# Reading a Nanobody Interface on an Archaeal SHSP Domain

## The target and its site

The target is an SHSP domain-containing protein from Archaea, and the sequence shown may be only one domain of it. Small heat shock proteins are chaperones that help keep unfolding proteins from clumping.

Target sequence: MEPLTHVEEIEDSIIIYVDLPFVRKEDISIYLRGRLLEISAVTKVSVEKFNFGVFHRREEMKKFRKVFSLPYEVEPHSAKAKYQNGILKITLKKKVKREEIKVR

The site combines strands and loops. One strand supplies I28 to R33. A loop supplies P76 to A79 and leads into a second strand with K80, A81 and K82. K25 lies in a loop nearby. The surface is mixed: greasy patches, exposed backbone, and many positive charges, with E38 as an acidic exception.

The binder is a nanobody, a single antibody domain that reaches its target mainly through three loops, CDR1 to CDR3. Its residues are numbered sequentially along the chain shown, not by an antibody scheme.

Starting binder: QVQLQESGGGLVQPGGSLRLSCAASGSSIRDNNVGWYRQAPGKQREPVAISLDESLPIYAEPVKGRFTISRDNAQNKVYLQMNSLKPEDTAVYYCWLYQQPSKPLSWGQGTQVTVSS

In the starting model, binder residues Y59 and E61 pair backbone to backbone with the target's first strand, while CDR3 residues W96, Y98 and L105 rest against H77. Every structure and every verdict below is a computer estimate drawn from predicted interfaces; nothing here has been measured in a laboratory.

Each candidate changes the current lead, which at first is the starting design. An edit is carried forward only if the candidate replaces that lead.

## One position in each binding loop

N33 sits in CDR1 and carries a polar amide. What might happen if N33L swaps it for a greasy side chain of similar size? The modelled interface deteriorates sharply, and the current lead stays. In the lead, the N33 side chain hydrogen-bonds to the backbone of target residues H77 and A79. Leucine cannot make those bonds, which probably matters, and the candidate has no pose reliable enough to show what replaces them.

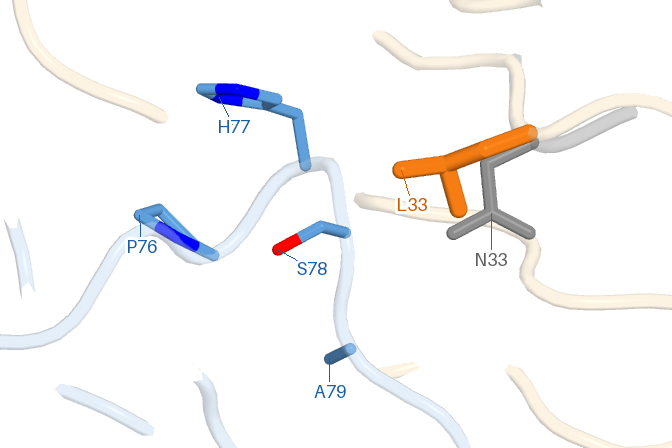
N33L laid onto the earlier design's pose, with the old side chain gray, the new one orange, and target residues P76, H77, S78 and A79 blue. Only one of the repeated predictions is pictured each time, with dashes for its possible hydrogen bonds; the text counts only contacts that most of the models share.

L56 is in CDR2. Would the smaller, more polar threonine of L56T serve as well there? Computed binding goes down by a wide margin, so leucine remains. L56 lies against the target's K25, I28 and I30, a partly greasy surface. Threonine offers less greasy area, a likely handicap, though the contacts of T56 cannot be read with any confidence.

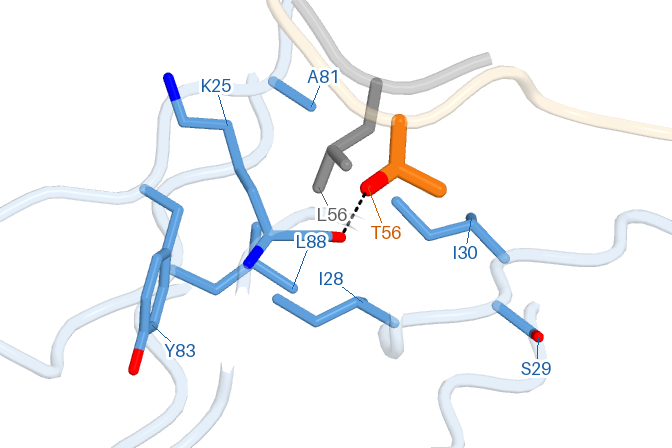
L56T in close-up, with target residues K25, I28, S29, I30, A81, Y83 and L88.

L105 belongs to CDR3. How does the candidate fare when L105Q brings in a polar but uncharged side chain? It underperforms the current lead in silico, plainly rather than drastically, and is set aside. Both L105 and Q105 sit against the target's H77, and binder residue L56 even gains contact with K82. The listed contacts therefore don't explain the drop.

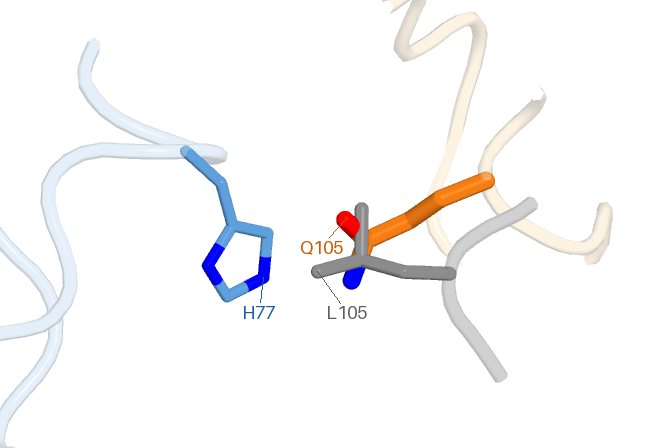
L105Q in close-up beside target residue H77.

## The CDR2 edge, together with position 105

Now three edits arrive at once: E54T and Y59R in CDR2, and L105I in CDR3. Does the set help or hurt? The predicted effect is negative, and none of the three is kept. T54 looks busy: its backbone hydrogen-bonds to the target's K25 and its side chain to the backbone of A81, where E54 only grazed K25. R59 keeps the strand pairing with I30 and L32 and the contact with Y31, and I105 still meets H77. Elsewhere, however, binder residue E61 loses its backbone pairing with L32 and its salt bridge with R33. That loss may outweigh the gains, but no single edit can be blamed.

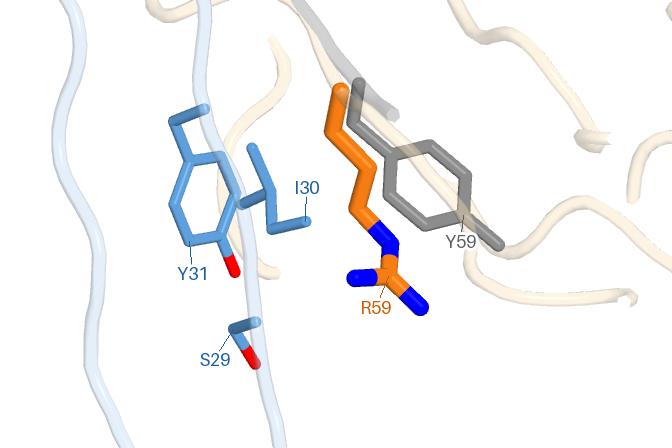
The Y59R edit in close-up, with target residues S29, I30 and Y31.

Consider another trio, S55D in CDR2 with S102T and L105S in CDR3. Would an added acid and two small polar side chains suit this site? The modelled interface deteriorates, so the current lead is unchanged. S55 had a side-chain hydrogen bond to the backbone of A81; D55 merely brushes K25. S105 loses the contact with H77, while position 102 has no lasting contact either way. There are gains, including a salt bridge from binder residue D53 to K80, E54 against A81, and L56 against K82. But P47 leaves P76, and E61 again loses its pairing with L32. The losses seem to weigh more, with the edits' shares unresolved.

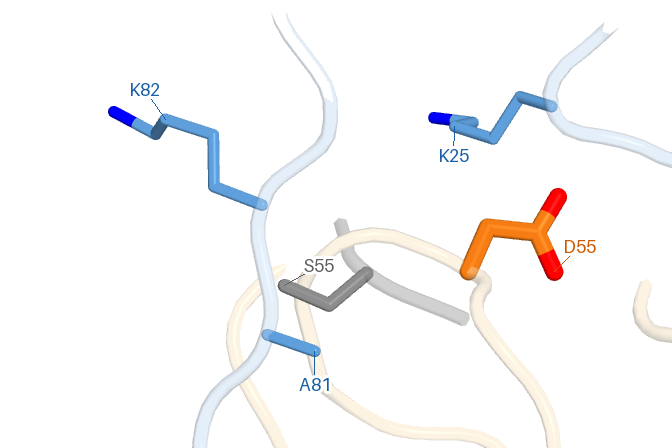
The S55D edit in close-up, with target residues K25, A81 and K82.

## The middle of CDR2 and the CDR3 aromatics

L52, in CDR2, is a medium-sized greasy residue. Could the much larger aromatic ring of L52W find a place? In the prediction it fares far worse, and L52 stays. That leucine nestles against the target's A79, K80 and A81. Tryptophan is greasy too, so its bulk is the likelier problem, although the model gives no dependable view of W52.

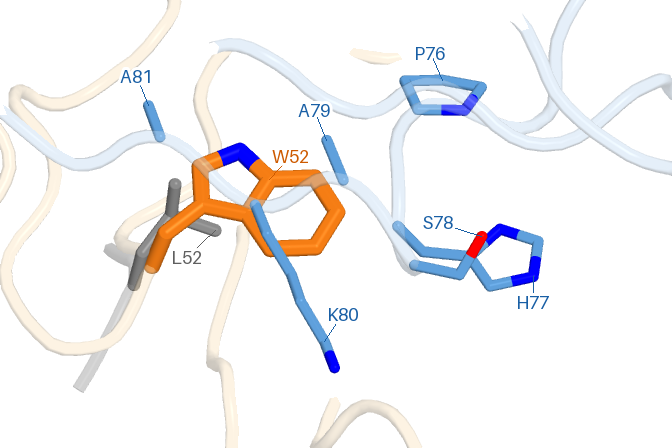
L52W laid onto the earlier design's pose, with target residues P76, H77, S78, A79, K80 and A81.

What if aromatic side chains are moved around, with E54Y in CDR2, and Y98G and L105F in CDR3? Computed binding goes down steeply, and all three edits are dropped. In the lead, Y98 covers target residues H77 and S78, L105 also meets H77, and E54 just grazes K25. Glycine removes the whole Y98 side chain, a plausible contributor, but the three edits came together and no trustworthy new pose separates them.

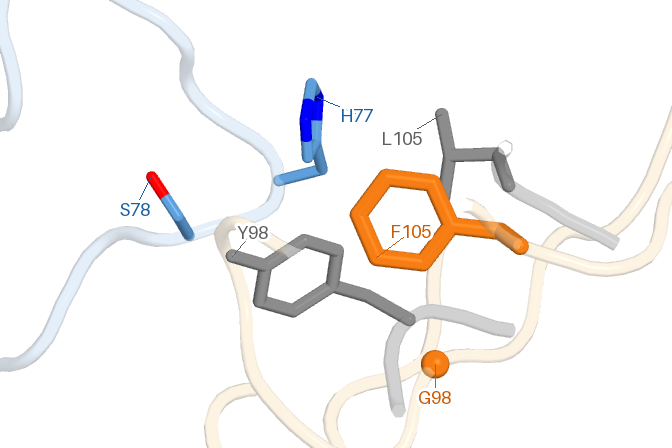
Y98G and L105F laid onto the earlier design's pose, with target residues H77 and S78.

The next candidate makes its surface greasier, through L52M and S55L in CDR2 and P101F in CDR3. Is more grease an advantage? The predicted effect is strongly negative, so the current lead holds. L52 had contacts with A79, K80 and A81, S55 a side-chain hydrogen bond to the backbone of A81, and P101 only a passing touch on K93. Leucine at 55 cannot replace that hydrogen bond, which may be part of the trouble. The model leaves the new contacts undefined, and the edits cannot be told apart.

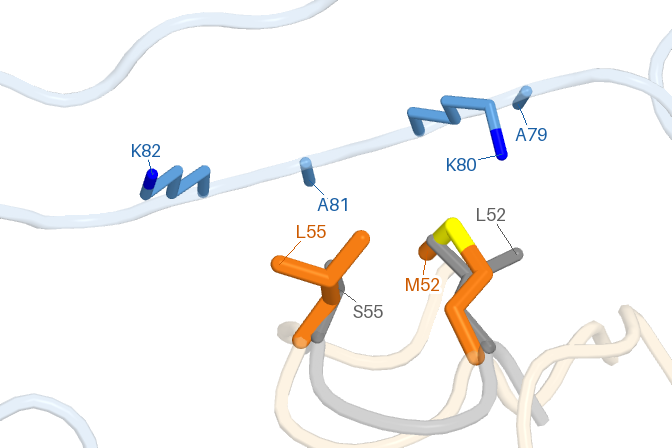
The L52M and S55L edits in close-up, with target residues A79, K80, A81 and K82.

## The CDR2 rim and the floor beneath it

P57 is a rigid residue late in CDR2. Does P57N, which puts a polar amide there, change much? The prediction comes out about level, and with no clear advantage the edit is not carried forward. Both P57 and N57 graze I30 of the target. Around them, binder residue D53 gains a salt bridge with K25 while P47 loses its contact with P76, so a gain and a loss may roughly cancel.

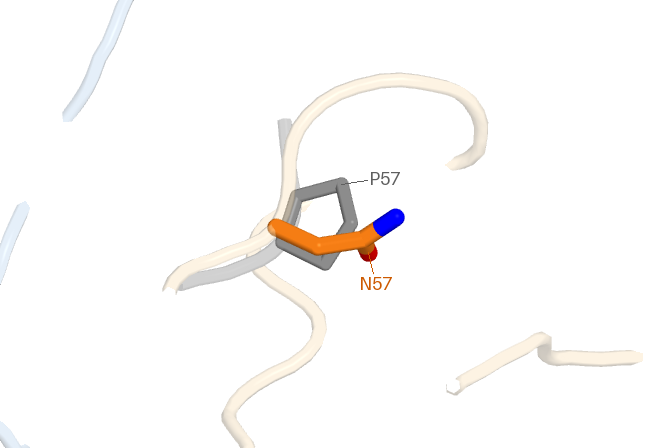
P57N in close-up, with no target residue near enough to be drawn.

Suppose position 57 becomes greasy instead, as P57V, while CDR3 takes W96L and L105T. Where does that leave the candidate? It falls far behind the current lead in silico, which therefore stands. W96 and L105 both rest against H77 in the lead, whereas P57 hardly meets the target. Replacing W96 removes an aromatic ring, a possible cause, but without a solid pose the three edits remain entangled.

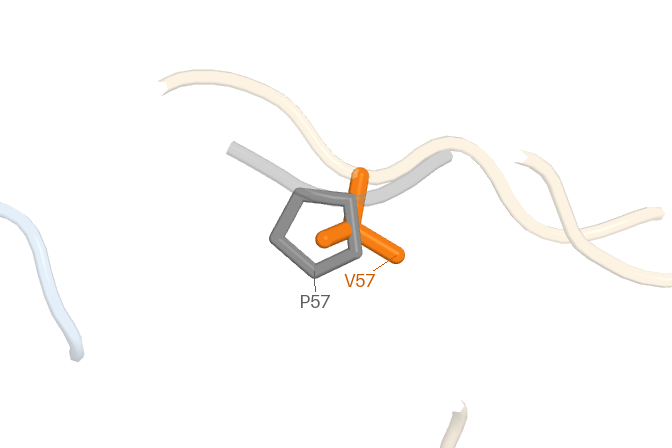
The P57V edit laid onto the earlier design's pose, with no target residue near enough to be drawn.

Back in CDR1, N33T offers a side chain that is polar, like asparagine, but smaller. Is polarity enough? The modelled interface deteriorates badly, and N33 is retained. The lead's N33 side chain bonds to the backbone of H77 and A79. Threonine can hydrogen-bond as well, so its smaller size may be what counts, though the uncertain model cannot confirm that those bonds are lost.

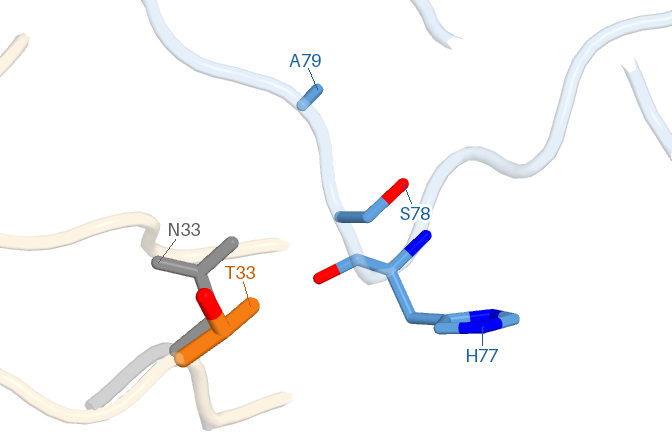
N33T laid onto the earlier design's pose, with target residues H77, S78 and A79.

What about combining L52W and I58V in CDR2 with Y98W in CDR3? Predicted binding is much poorer, and nothing is carried over. The original residues span the site: L52 on A79, K80 and A81, I58 on I30, and Y98 on H77 and S78. L52W alone was already heavily penalised in this same lead, so it may be sufficient here. The separate effects of I58V and Y98W stay unknown, as do the new contacts.

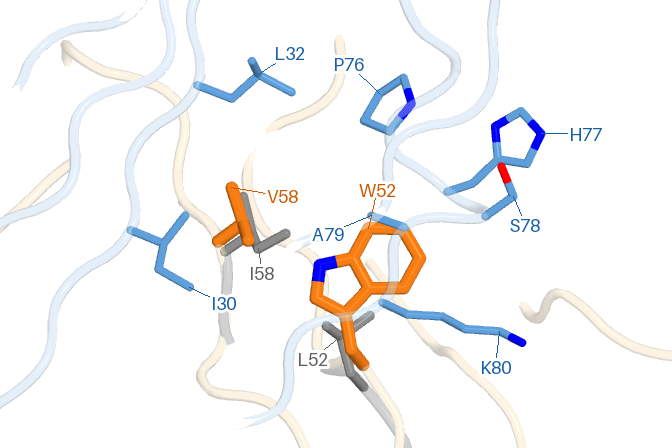
L52W and I58V laid onto the earlier design's pose, with target residues I30, L32, P76, H77, S78, A79 and K80.

I50 lies in CDR2. I50L is among the gentlest edits possible, trading one greasy side chain for another of equal size but different branching. How much can that matter? A great deal, according to the model: the candidate drops far below the current lead, and I50 is kept. It rests against P76 of the target. Size and polarity barely change, so the contact itself doesn't explain the fall, and L50 has no reliable pose to add a clue.

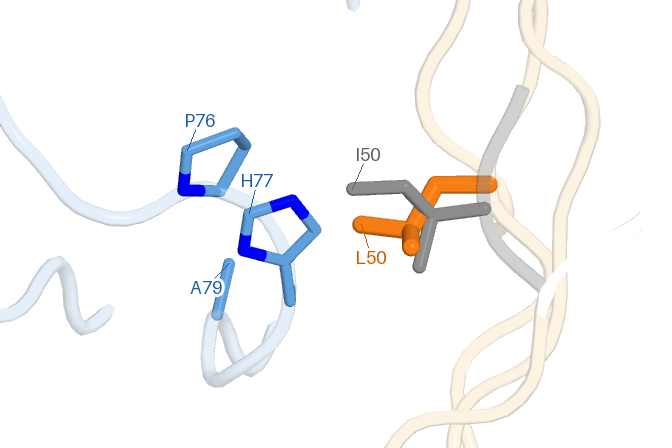
I50L in close-up, with target residues P76, H77 and A79.

## Position 58 and the CDR3 tip

Here I58L in CDR2 joins Q100F and P104R in CDR3. What do a reshaped greasy residue, a new aromatic ring and a new positive charge do together? The candidate outperforms the current lead in silico and replaces it, with all three edits carried forward. L58 keeps the contact with I30. F100 now meets target residues S78 and K80, where Q100 had no lasting contact; position 104 has none before or after. Binder residue Y37 gains a hydrogen bond and packing with H77, and L56 reaches K82, while P47 gives up P76. The new aromatic contact is a reasonable partial explanation, but the credit can't be divided.

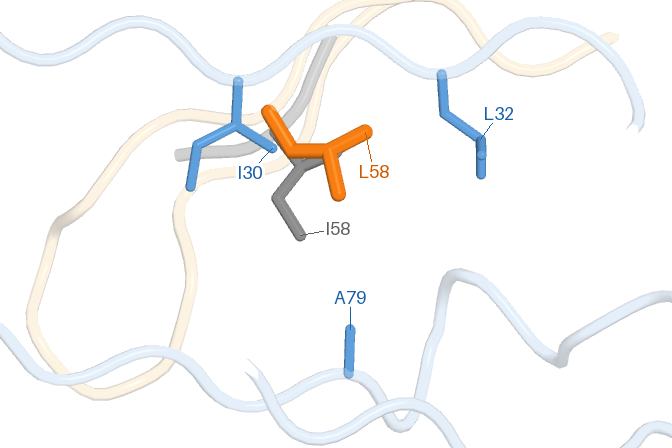
The I58L edit in close-up, with target residues I30, L32 and A79.

With those edits in place, N33M tests a long, flexible, greasy side chain in CDR1. Does the new lead tolerate it? Computed binding goes down severely, so N33 remains. Its side chain still bonds to the backbone of H77 and A79 in this lead, and methionine lacks the amide needed to do the same. That is the probable weakness, though the prediction for M33 is too unsure to show its surroundings.

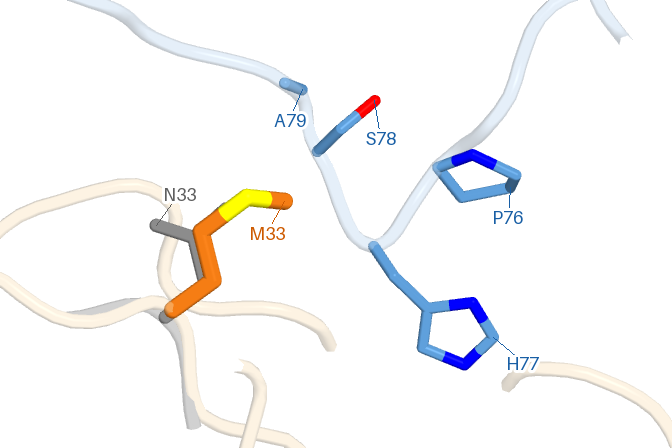
N33M laid onto the earlier design's pose, with target residues P76, H77, S78 and A79.

Three CDR2 edits follow: L52F, E54D and L58F. Can two aromatic rings and a shorter acid improve the loop? The predicted effect is heavily negative, and the current lead survives intact. There, L52 touches A79 and A81, L58 touches I30, and E54 lies along A81 and K82 while its backbone hydrogen-bonds to K25. Two rings may be too bulky for this surface, but no edit is isolated and the resulting arrangement is unclear.

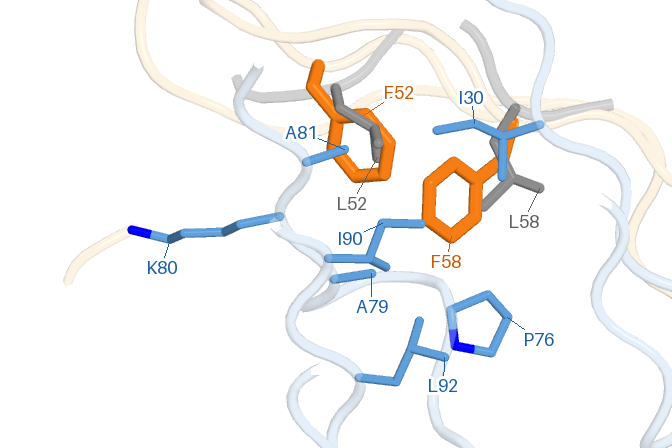
The L52F and L58F edits in close-up, with target residues I30, P76, A79, K80, A81, I90 and L92.

## Position 105, the centre of CDR2, and Y98

Position 105 returns with L105E, which replaces a greasy side chain with a negatively charged one. Which way does the balance tip? The modelled interface improves, and E105 joins the current lead. The local picture is modest: L105 lay against H77, while E105 only skims it. Y37 also loses its contacts with H77, and L52 its contact with A81. In return, D53 meets K80 and makes a side-chain hydrogen bond to the backbone of A81, and P57 pairs backbone to backbone with I30. A negative charge may suit this lysine-rich surface in general, but no salt bridge from E105 appears, so that remains a tentative reading.

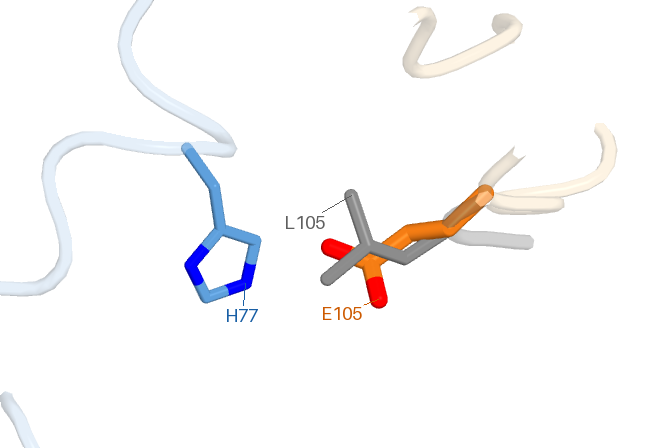
L105E in close-up beside target residue H77.

What if CDR2 becomes smaller, more polar and more positive, through L52V, E54R and L58T? The candidate underperforms by a large margin in silico, and the lead is untouched. L52 sits on A79, and L58 on I30 and P76. E54 contacts K82 and bonds through its backbone to K25. Arginine would bring a positive charge near those two lysines, a plausible source of repulsion. Still, the edits came as a set, and the pose is too doubtful to assign blame.

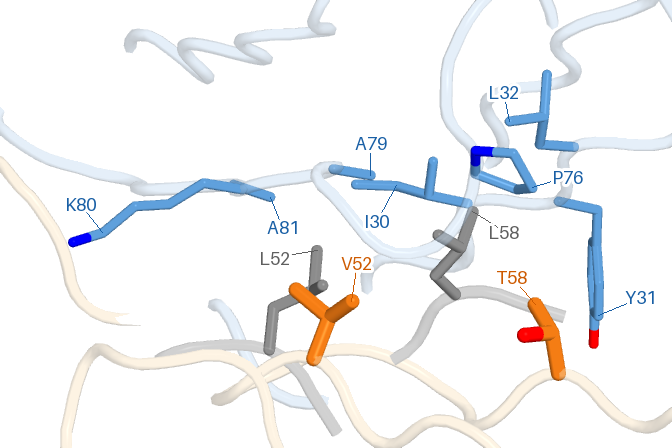
The L52V and L58T edits in close-up, with target residues I30, Y31, L32, P76, A79, K80 and A81.

Y98, in CDR3, has a large aromatic side chain. Could the small, polar serine of Y98S stand in for it? Predicted binding worsens greatly, and Y98 stays. It covers H77 and S78, and serine has neither the ring nor the reach to cover as much. That loss of surface is the likely reason, even though the model cannot place S98 securely.

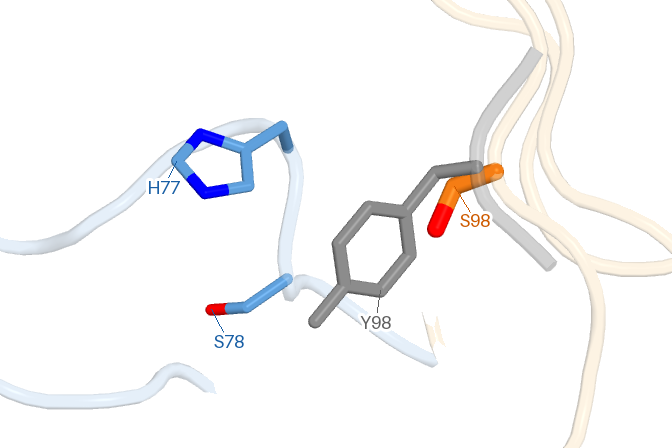
Y98S in close-up, with target residues H77 and S78.

The overall best is therefore the lead that carries I58L, Q100F, P104R and L105E. Its computed binding is far better than the starting design's, with moderate confidence in the predicted interface.

Final binder: QVQLQESGGGLVQPGGSLRLSCAASGSSIRDNNVGWYRQAPGKQREPVAISLDESLPLYAEPVKGRFTISRDNAQNKVYLQMNSLKPEDTAVYYCWLYQFPSKRESWGQGTQVTVSS

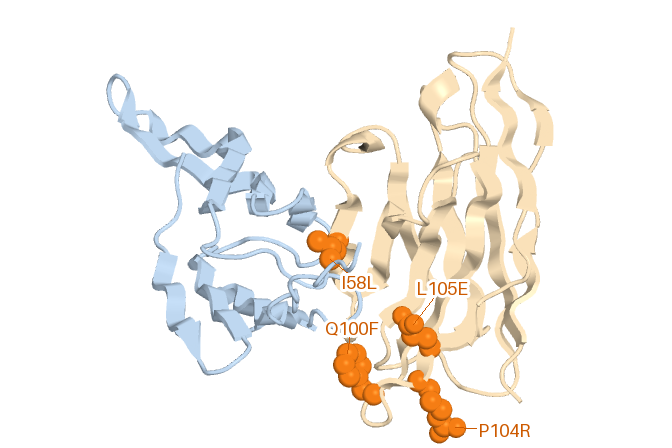
The whole final complex, with the target pale blue, the binder pale orange, and the side chains that differ from the start as orange spheres.

## What this target wants from a binder

The predictions favor a binder that meets the P76 to A79 loop with both polarity and grease. At position 33 they favor asparagine, whose side chain reaches the backbone of H77 and A79; leucine, threonine and methionine each fare far worse alone. At 98 they favor a large aromatic side chain over serine. W96 also rests on H77, but its only replacement came within a set, so its importance is less certain.

In CDR2, the predictions favor keeping I50 against P76 and L56 against the first strand and its neighbouring lysines. L52 appears to need a medium-sized greasy side chain: tryptophan fails alone, while methionine, phenylalanine and valine fail only in company. Leucine at 58 sits well on I30 and P76, though its own benefit was never isolated. The backbone pairing of Y59 and E61 with I30 and L32 is worth preserving.

Charge deserves care near K25, K80 and K82. Acidic residues at 53 and 54 fit there, and arginine at 54 is a doubtful choice. At 105, glutamate is favored and glutamine is not, although they were tried in different leads. F100 adds contact with S78 and K80, but shares its credit with I58L and P104R. Finally, K103 lies close to the target's K93, a pairing of like charges that no candidate has tested.